Engineer: This site on a DUF3888 domain-containing protein from Turicibacter mixes greasy side chains with charged ones across a strand, nearby helices and a loop. How does a nanobody cover the nonpolar parts while leaving the charges and backbone groups with partners or water?

The target sequence is: MKIHRMRQFLVMFSLVLTFNLVPKTAHAMNVNPESCEKLIINLLQPAIEEEMVKYYGEDLGKRVELYNYEMSILDLTAEPYKPTTVTLKITPMIGAHHPIGDYELYFSVDNAGEIKRLSFKPLKIYPETIERFQLTLPEME

The starting nanobody is: QLQLVESGGGLVQAGGSMRLSCAASRNVEYFFMGWHRQAPGKQRELVAKILLDTGFYADSVKGRFTISRDNTKNTVYLQMNSLKVEDTAVYYCAAYDLDELTKYWGQGTQVTVSS

Structure prediction before any mutation:
Amino acid sequence: MKIHRMRQFLVMFSLVLTFNLVPKTAHAMNVNPESCEKLIINLLQPAIEEEMVKYYGEDLGKRVELYNYEMSILDLTAEPYKPTTVTLKITPMIGAHHPIGDYELYFSVDNAGEIKRLSFKPLKIYPETIERFQLTLPEME
Amino acid sequence: QLQLVESGGGLVQAGGSMRLSCAASRNVEYFFMGWHRQAPGKQRELVAKILLDTGFYADSVKGRFTISRDNTKNTVYLQMNSLKVEDTAVYYCAAYDLDELTKYWGQGTQVTVSS
């Protein structure tokens, strides 16, 4: 009797623990992750363009081509009472689809909608594009 | 804070070779690293820069100089071949933190090319 009740209690406790370990999610909206990614990238577009001007300078930075389908979200985090963070990979181009480089941008977005760039990391440089278009990258002077 | 220490400068005959080293006090993997030079009575000029593994060169040194890096040693190198008297200058290591938009300079090393 005592061992049998403990086994029934462990089974019930295990079932309660598994129910309690399933995260409570808000009921899903009728949106898909690709549409959310595209919206986030579109909303970040002005901030990304500003970073390109800061990085490449006024002349080149305003000439780079940013194609949304050449961008991807690598990470997106949201925690209660903290700014949302997003990490994305971008590939600025020139002369119609000639890549200049691959970069990782890390942004925060606070509750007021203020966007801050937290880090900027080069991942790859395309020397063929640099040579073909005789580009001067920043701090080469 | 970042400190840059150049080494490897000195006297060399025209047509000779020399390698400069720049040791950084911390990781500079994602920095724009480079070499500038200043000859007596002239303005400081870019010699070479490197980002990741891609090097960029002034026209006056293309084909003769090679910039490279070893991130495990936090060190950047300038291999200078076919040296000319015109290459005589103080060579400065520079580091540019693209994330903080901050530039750092070494103290320089003298390179003297005698004919």

Analyst: Comparing each variant with the best design so far offers clues. All structures and outcomes here are computed predictions, untested by experiment. Numbering is sequential along each chain and follows no antibody scheme.

Engineer: The first round is Lys49Pro, in the binder's CDR2. How does it fare?

Analyst: It is predicted to bind far more weakly. Lys49 hydrogen-bonds to the backbone of target Glu139 and lies against that residue and Met140. Proline cannot donate a hydrogen bond and also constrains the binder's backbone, either of which may explain why the variant has no reliable placement.

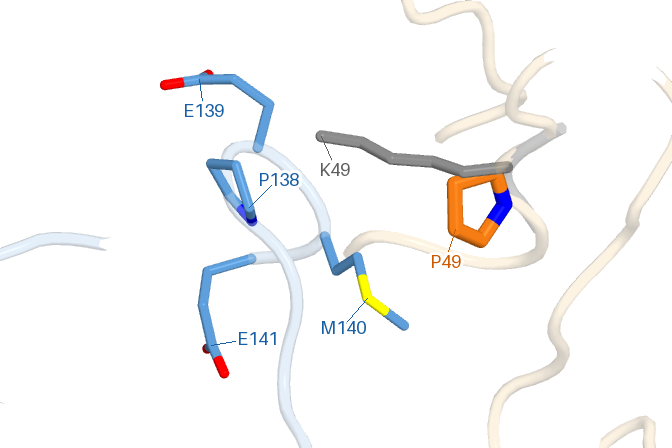
Lys49Pro is overlaid on the earlier pose near target Glu139 and Met140, with the old side chain gray, the new one orange and target residues blue. Only one of the repeated predictions is pictured each time, with dashes for its possible hydrogen bonds; some don't hold up in repeat predictions, and the text doesn't count them.

Engineer: What about Leu52Ile in CDR2 with Lys103Asp in CDR3?

Analyst: The pair scores far below the start. Leu52 rests on target Pro122, Leu123 and Lys124, while Lys103 only grazes target Glu139. The variant's binding position is uncertain. Isoleucine's earlier branching might fit the strand poorly, or aspartate might repel Glu139.

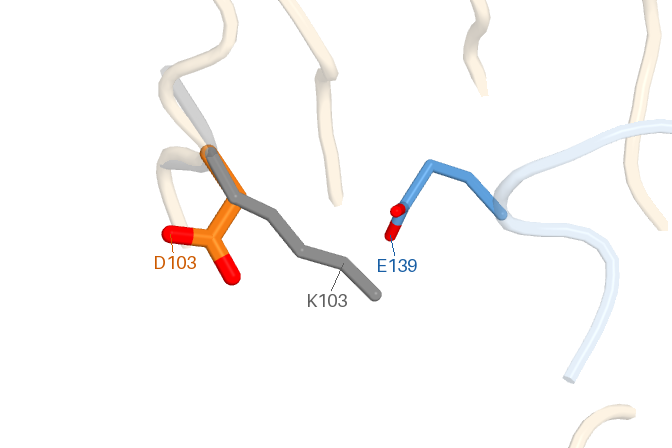
Lys103Asp is overlaid on the earlier pose beside target Glu139.

Engineer: And Leu52Met alone?

Analyst: It is expected to reduce affinity sharply, and no dependable complex emerges. Methionine is still hydrophobic, but longer and unbranched, so the target patch from Pro122 to Lys124 seems to favor leucine's particular shape.

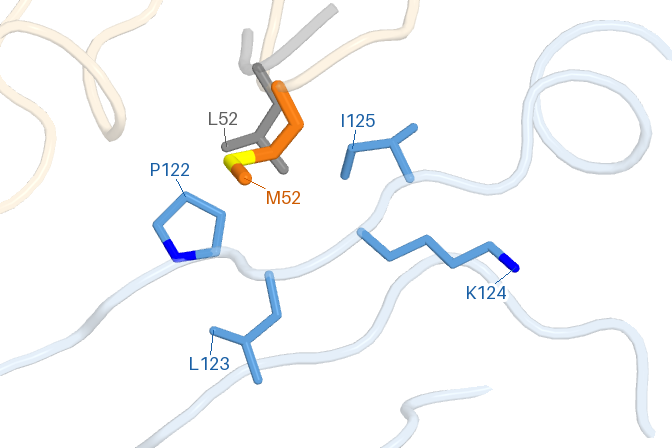
Leu52Met is shown with target Pro122, Leu123, Lys124 and Ile125.

Engineer: This round combines Tyr30Gln in CDR1 with Lys49Leu.

Analyst: It comes out far behind in the prediction, without a settled orientation. Glutamine removes the ring that lies on target Lys121 and Pro122, and leucine removes the amine that bonds to the target's Glu139 backbone. Either loss could matter.

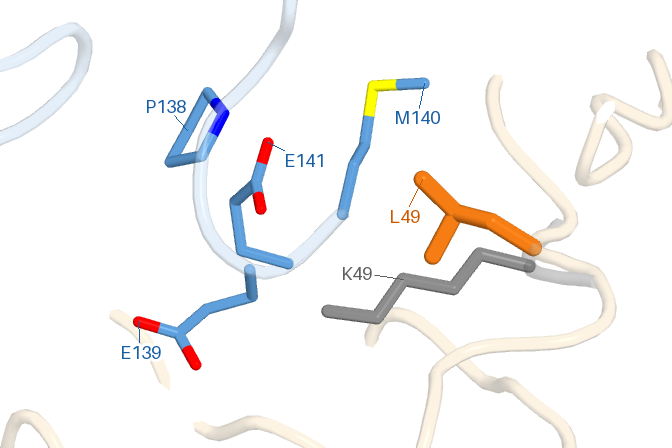
Lys49Leu is superimposed on the earlier pose beside target Pro138 through Glu141.

Engineer: What happens with Leu51Tyr in CDR2 and Leu98Trp in CDR3?

Analyst: They are predicted to impair binding severely, so the start remains the best design so far. Leu51 touches target Pro122 and Ile125, and Leu98 touches target Tyr55. Larger rings may crowd these spots, though the variant cannot be placed well enough to tell.

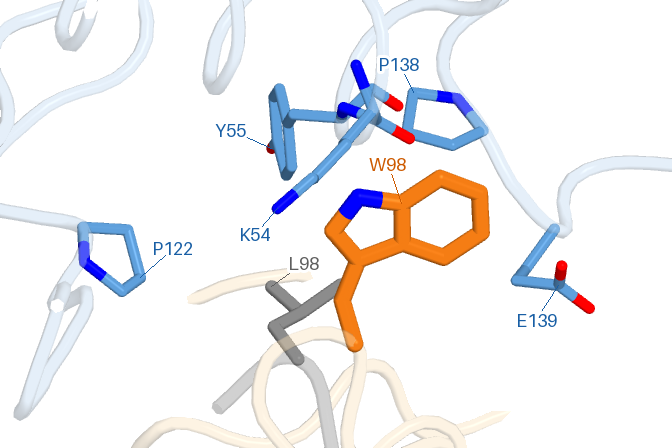
Leu98Trp is overlaid on the earlier pose near target Lys54, Tyr55 and Pro122.

Engineer: How about Phe32Val, in CDR1?

Analyst: That design is predicted to bind more tightly, and Val32 is carried forward. Phenylalanine lies against target Leu137, whereas valine meets Met140. Binder Lys49 also gains hydrogen bonds to the backbone of target Leu137 and Pro138. The benefit may come from the target loop settling differently against the binder, more than from side-chain size itself.

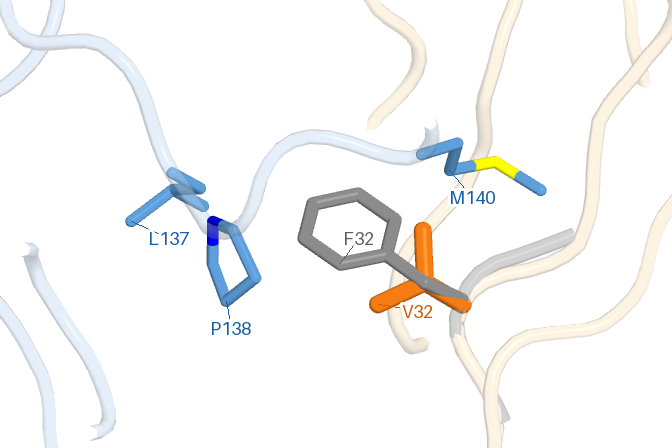
Phe32Val is shown with target Leu137, Pro138 and Met140.

Engineer: On that background, what do Asp99Ser and Glu100Thr do in CDR3?

Analyst: Predicted binding is about the same, and neither edit is kept. Asp99 forms a salt bridge with target Arg117 and touches Ser119. Serine gives those up but retains the backbone hydrogen bond to Arg117 and the bond to the target's Phe120 backbone, which suggests the salt bridge is dispensable. Binder position 100 has no lasting contact before or after.

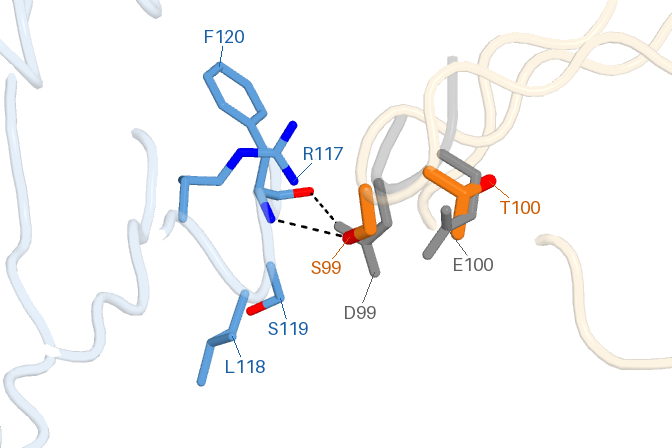
Asp99Ser and Glu100Thr are shown with target Arg117 through Phe120.

Engineer: Take Tyr30Trp together with Tyr96Trp in CDR3.

Analyst: This variant scores below the best design so far. Trp30 still touches target Lys121 but loses tyrosine's contact with Pro122. Trp96 meets target Pro138 and Met140, just as Tyr96 does. The larger rings find no new partners, and the lost proline contact may contribute, although neither edit is isolated.

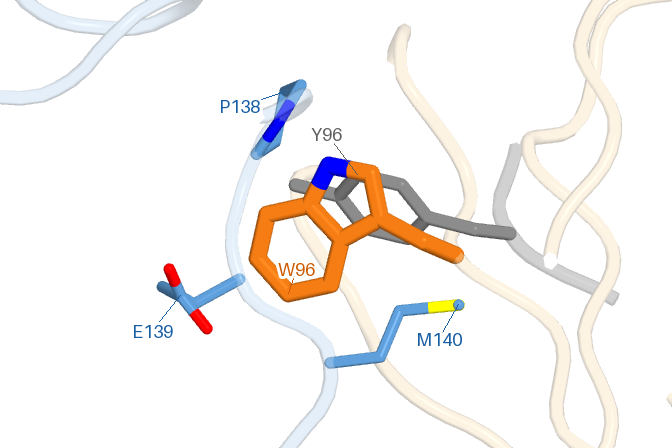
Tyr96Trp is shown beside target Pro138, Glu139 and Met140.

Engineer: Where do Leu52Arg and Lys103Ile land?

Analyst: Far behind in the prediction, with no trustworthy arrangement of the chains. Arginine brings a charge to where leucine covers the target strand. In the Val32 design, Lys103 hydrogen-bonds to the backbone of target Met140 and rests on Met140 and Glu141, and isoleucine has no side-chain donor. Both edits could plausibly cost something.

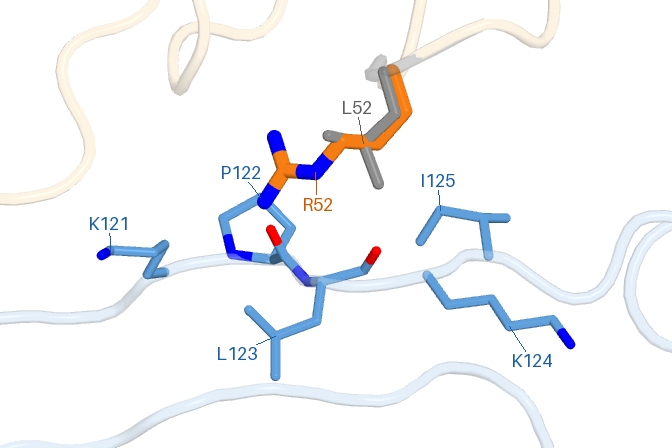
Leu52Arg is superimposed on the earlier pose along target Lys121 through Ile125.

Engineer: And Lys49Tyr with Asp99Tyr?

Analyst: Binding is predicted to be much weaker. Both original residues hydrogen-bond to target backbone, Lys49 at Leu137 and Pro138, and Asp99 at Phe120. Bulky, rigid tyrosines may be unable to reproduce that geometry, but their own contacts are unresolved.

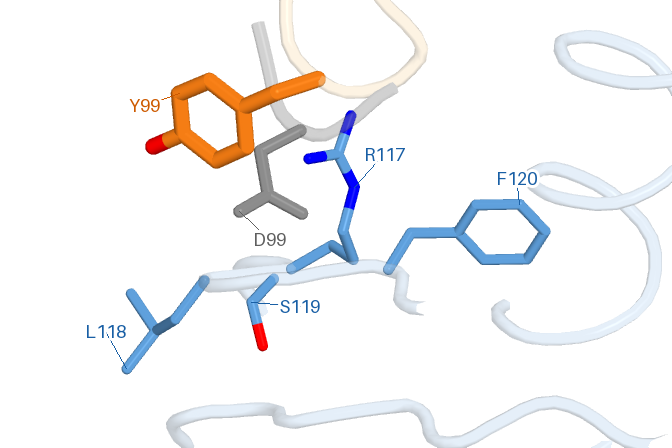
Asp99Tyr is shown with target Arg117, Ser119 and Phe120.

Engineer: This round pairs Val32Trp with Leu101Arg in CDR3.

Analyst: Together they are expected to enhance affinity, and both are carried forward. Trp32 keeps valine's contact with target Met140, reaches Leu137 and hydrogen-bonds to Tyr55, using a ring NH that valine and phenylalanine lack. Leu101 only brushes target Arg117, whereas Arg101 forms a salt bridge with target Glu51 and lies along Lys54, though near the like charge of Arg117.

Elsewhere, binder Phe56 trades target Leu137 for Ile125 and Pro127, and binder Lys49 loses its bond to target Pro138. The new polar pairings may outweigh the costs, but this round cannot divide the credit.

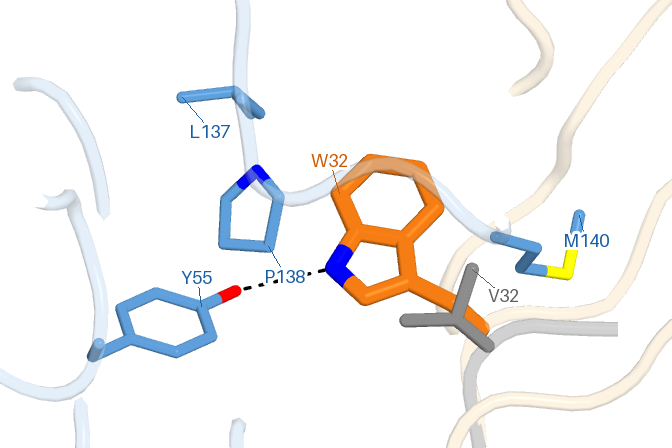
Val32Trp is shown among target Tyr55, Leu137, Pro138 and Met140.

Engineer: What about Leu52Tyr and Phe56Trp, both in CDR2?

Analyst: They score far below the best design so far, and the binder finds no convincing position. Leu52 sits on the target strand, and Phe56 on target Ile125, Pro127 and Ile130. Enlarging both may overfill an already close fit.

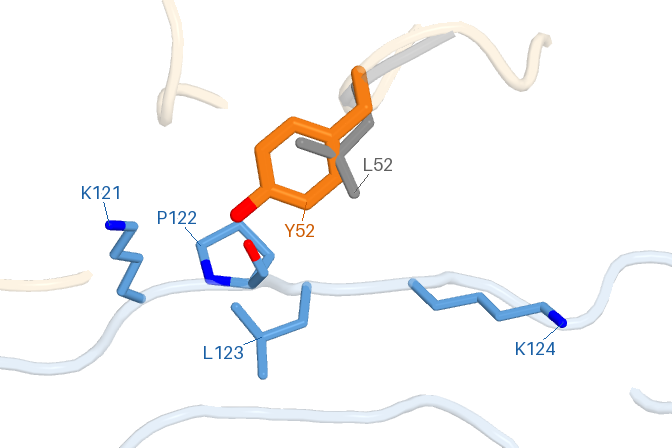
Leu52Tyr is overlaid on the earlier pose along target Lys121 through Lys124.

Engineer: How does Ala95Gly, at the start of CDR3, compare?

Analyst: It comes out roughly level in the prediction, so alanine stays. Its methyl group hardly reaches target Met140, and glycine makes no persistent contact, so there is probably little to lose.

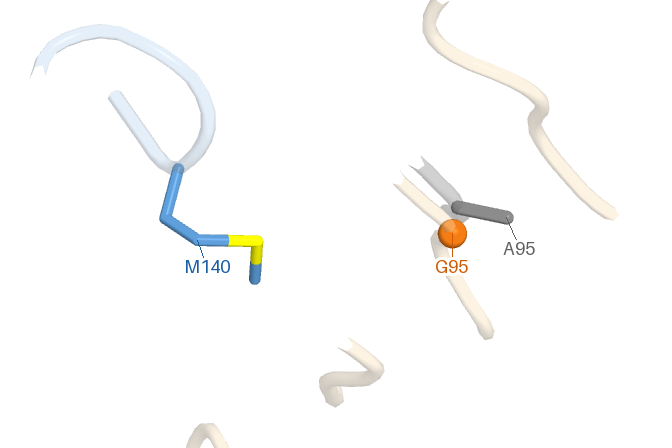
Ala95Gly is shown near target Met140.

Engineer: Suppose Leu52Tyr is paired with Leu98Gly.

Analyst: That is predicted to impair binding greatly, leaving the complex ill defined. Leu98 now nestles against target Tyr55, Phe120 and Pro122. Glycine removes that nonpolar side chain and may loosen CDR3, but tyrosine's bulk at binder position 52 could also be responsible.

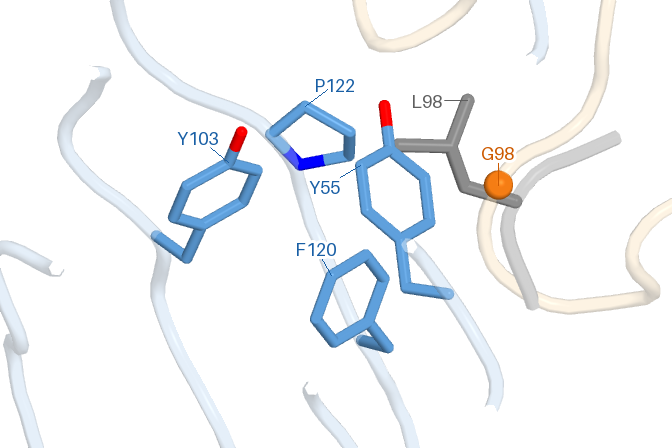
Leu98Gly is shown with target Tyr55, Tyr103, Phe120 and Pro122.

Engineer: And Tyr30Trp with Leu52Ile?

Analyst: This variant is predicted to bind far more weakly. Trp30 preserves tyrosine's contacts with target Lys121 and Pro122, but Ile52 holds only Pro122, losing Leu123 and Lys124. Binder Phe56 comes off target Ile125 and Pro127, and Leu98 off target Phe120, although Trp32 gains a bond to the target's Pro138 backbone. Branching next to the backbone at position 52 may disturb packing across the interface, though Trp30 could share the blame.

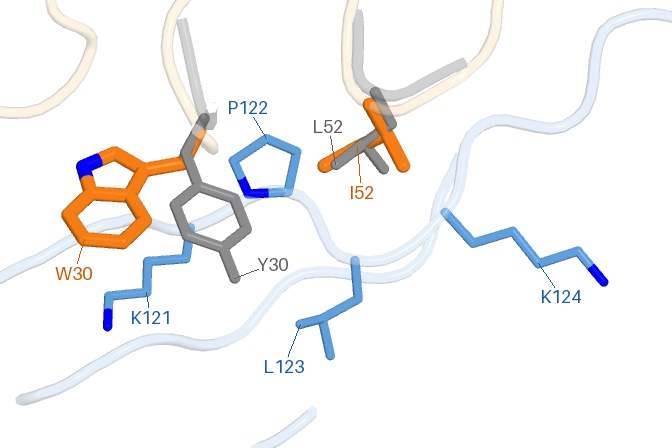
Leu52Ile and Tyr30Trp are shown along target Lys121 through Lys124.

Engineer: What comes of Thr54Val in CDR2 with Asp99Ser?

Analyst: The pair comes out ahead in the prediction, and both edits are kept. Thr54 touches target Pro127, and valine, with a methyl in place of the hydroxyl, adds Ile125. Ser99 loses the salt bridge to target Arg117 but keeps the hydrogen bonds to Arg117 and Phe120 and the contact with Ser119. Binder Lys103 also gains a bond to the target's Met140 backbone. A better nonpolar match at binder position 54 is a plausible reason, since the earlier pair containing Asp99Ser makes little difference, but valine is never tested alone.

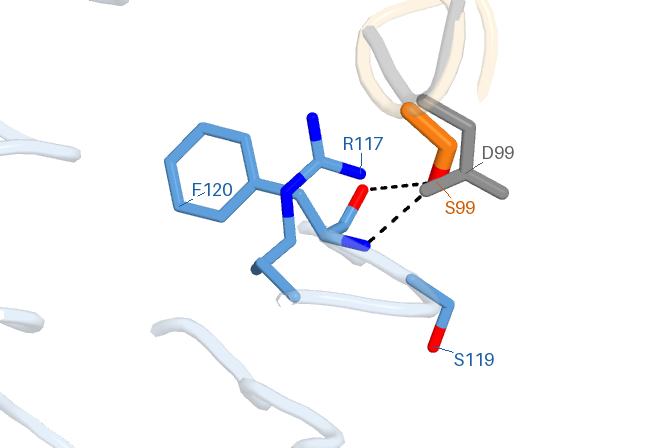
Asp99Ser is shown with target Arg117, Ser119 and Phe120.

Engineer: At those same positions, what do Val54Met and Ser99Ile give?

Analyst: They are expected to reduce affinity substantially, and no credible binding mode remains. Methionine may be too long for valine's place on target Ile125 and Pro127. Isoleucine has no hydroxyl and adds bulk where serine approaches the target's Phe120 backbone, so it may disrupt the hydrogen bonding there.

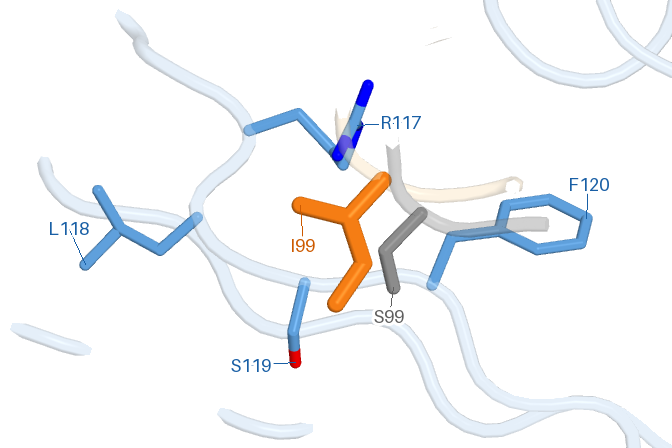
Ser99Ile is shown beside target Arg117 through Phe120.

Engineer: What does Arg101Leu do on its own?

Analyst: It scores below the best design so far, so arginine stays. Leucine loses the salt bridge to target Glu51 and only skims Lys54. Binder Lys103 loses its bond to target Met140, while binder Trp32 and Leu46 pick up target Glu139 and Met140 respectively. This single edit shows that Arg101 helps in the prediction, probably because pairing with Glu51 outweighs repulsion from target Lys54 and Arg117.

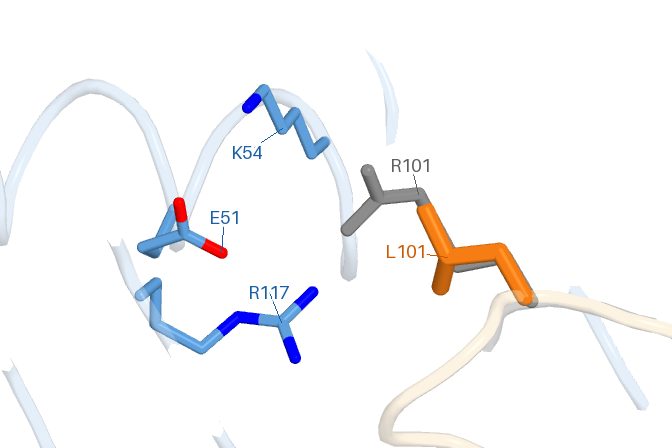
Arg101Leu is shown with target Glu51, Lys54 and Arg117.

Engineer: Which design is best overall?

Analyst: The one carrying Phe32Trp, Thr54Val, Asp99Ser and Leu101Arg. It is predicted to bind far more tightly than the start, with moderate confidence in the modelled interface.

Its sequence is: QLQLVESGGGLVQAGGSMRLSCAASRNVEYFWMGWHRQAPGKQRELVAKILLDVGFYADSVKGRFTISRDNTKNTVYLQMNSLKVEDTAVYYCAAYDLSERTKYWGQGTQVTVSS

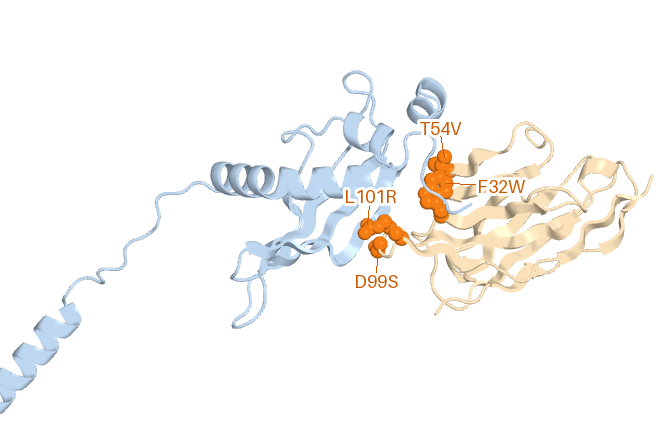
The whole final complex is shown with the target pale blue, the binder pale orange and side chains that differ from the start as orange spheres.

Engineer: So what does this target want from a binder?

Analyst: The predictions favor closely fitted, mostly nonpolar cover from target Phe120 to Ile130, supplied by binder Tyr30, Leu51, Leu52, Val54, Phe56 and Leu98. Leucine at 52 has the most consistent support: every variant replacing it falls far behind, though only methionine is tested alone.

Around that patch, they favor polar partners. Binder Lys49 and Lys103 bond to the target loop's backbone, a small polar residue at 99 bonds to the strand without needing a charge, and Arg101 pairs with target Glu51. Binder position 32 accepts valine or tryptophan against the loop. Tryptophan touches target Leu137 in the final design, where its earlier bond to Tyr55 does not appear.

The predictions argue against proline at binder position 49 and leucine at 101. On the less certain evidence of paired edits, they also disfavor other replacements for Lys49, bulky residues at 99, glycine at 98, and larger side chains in the nonpolar patch.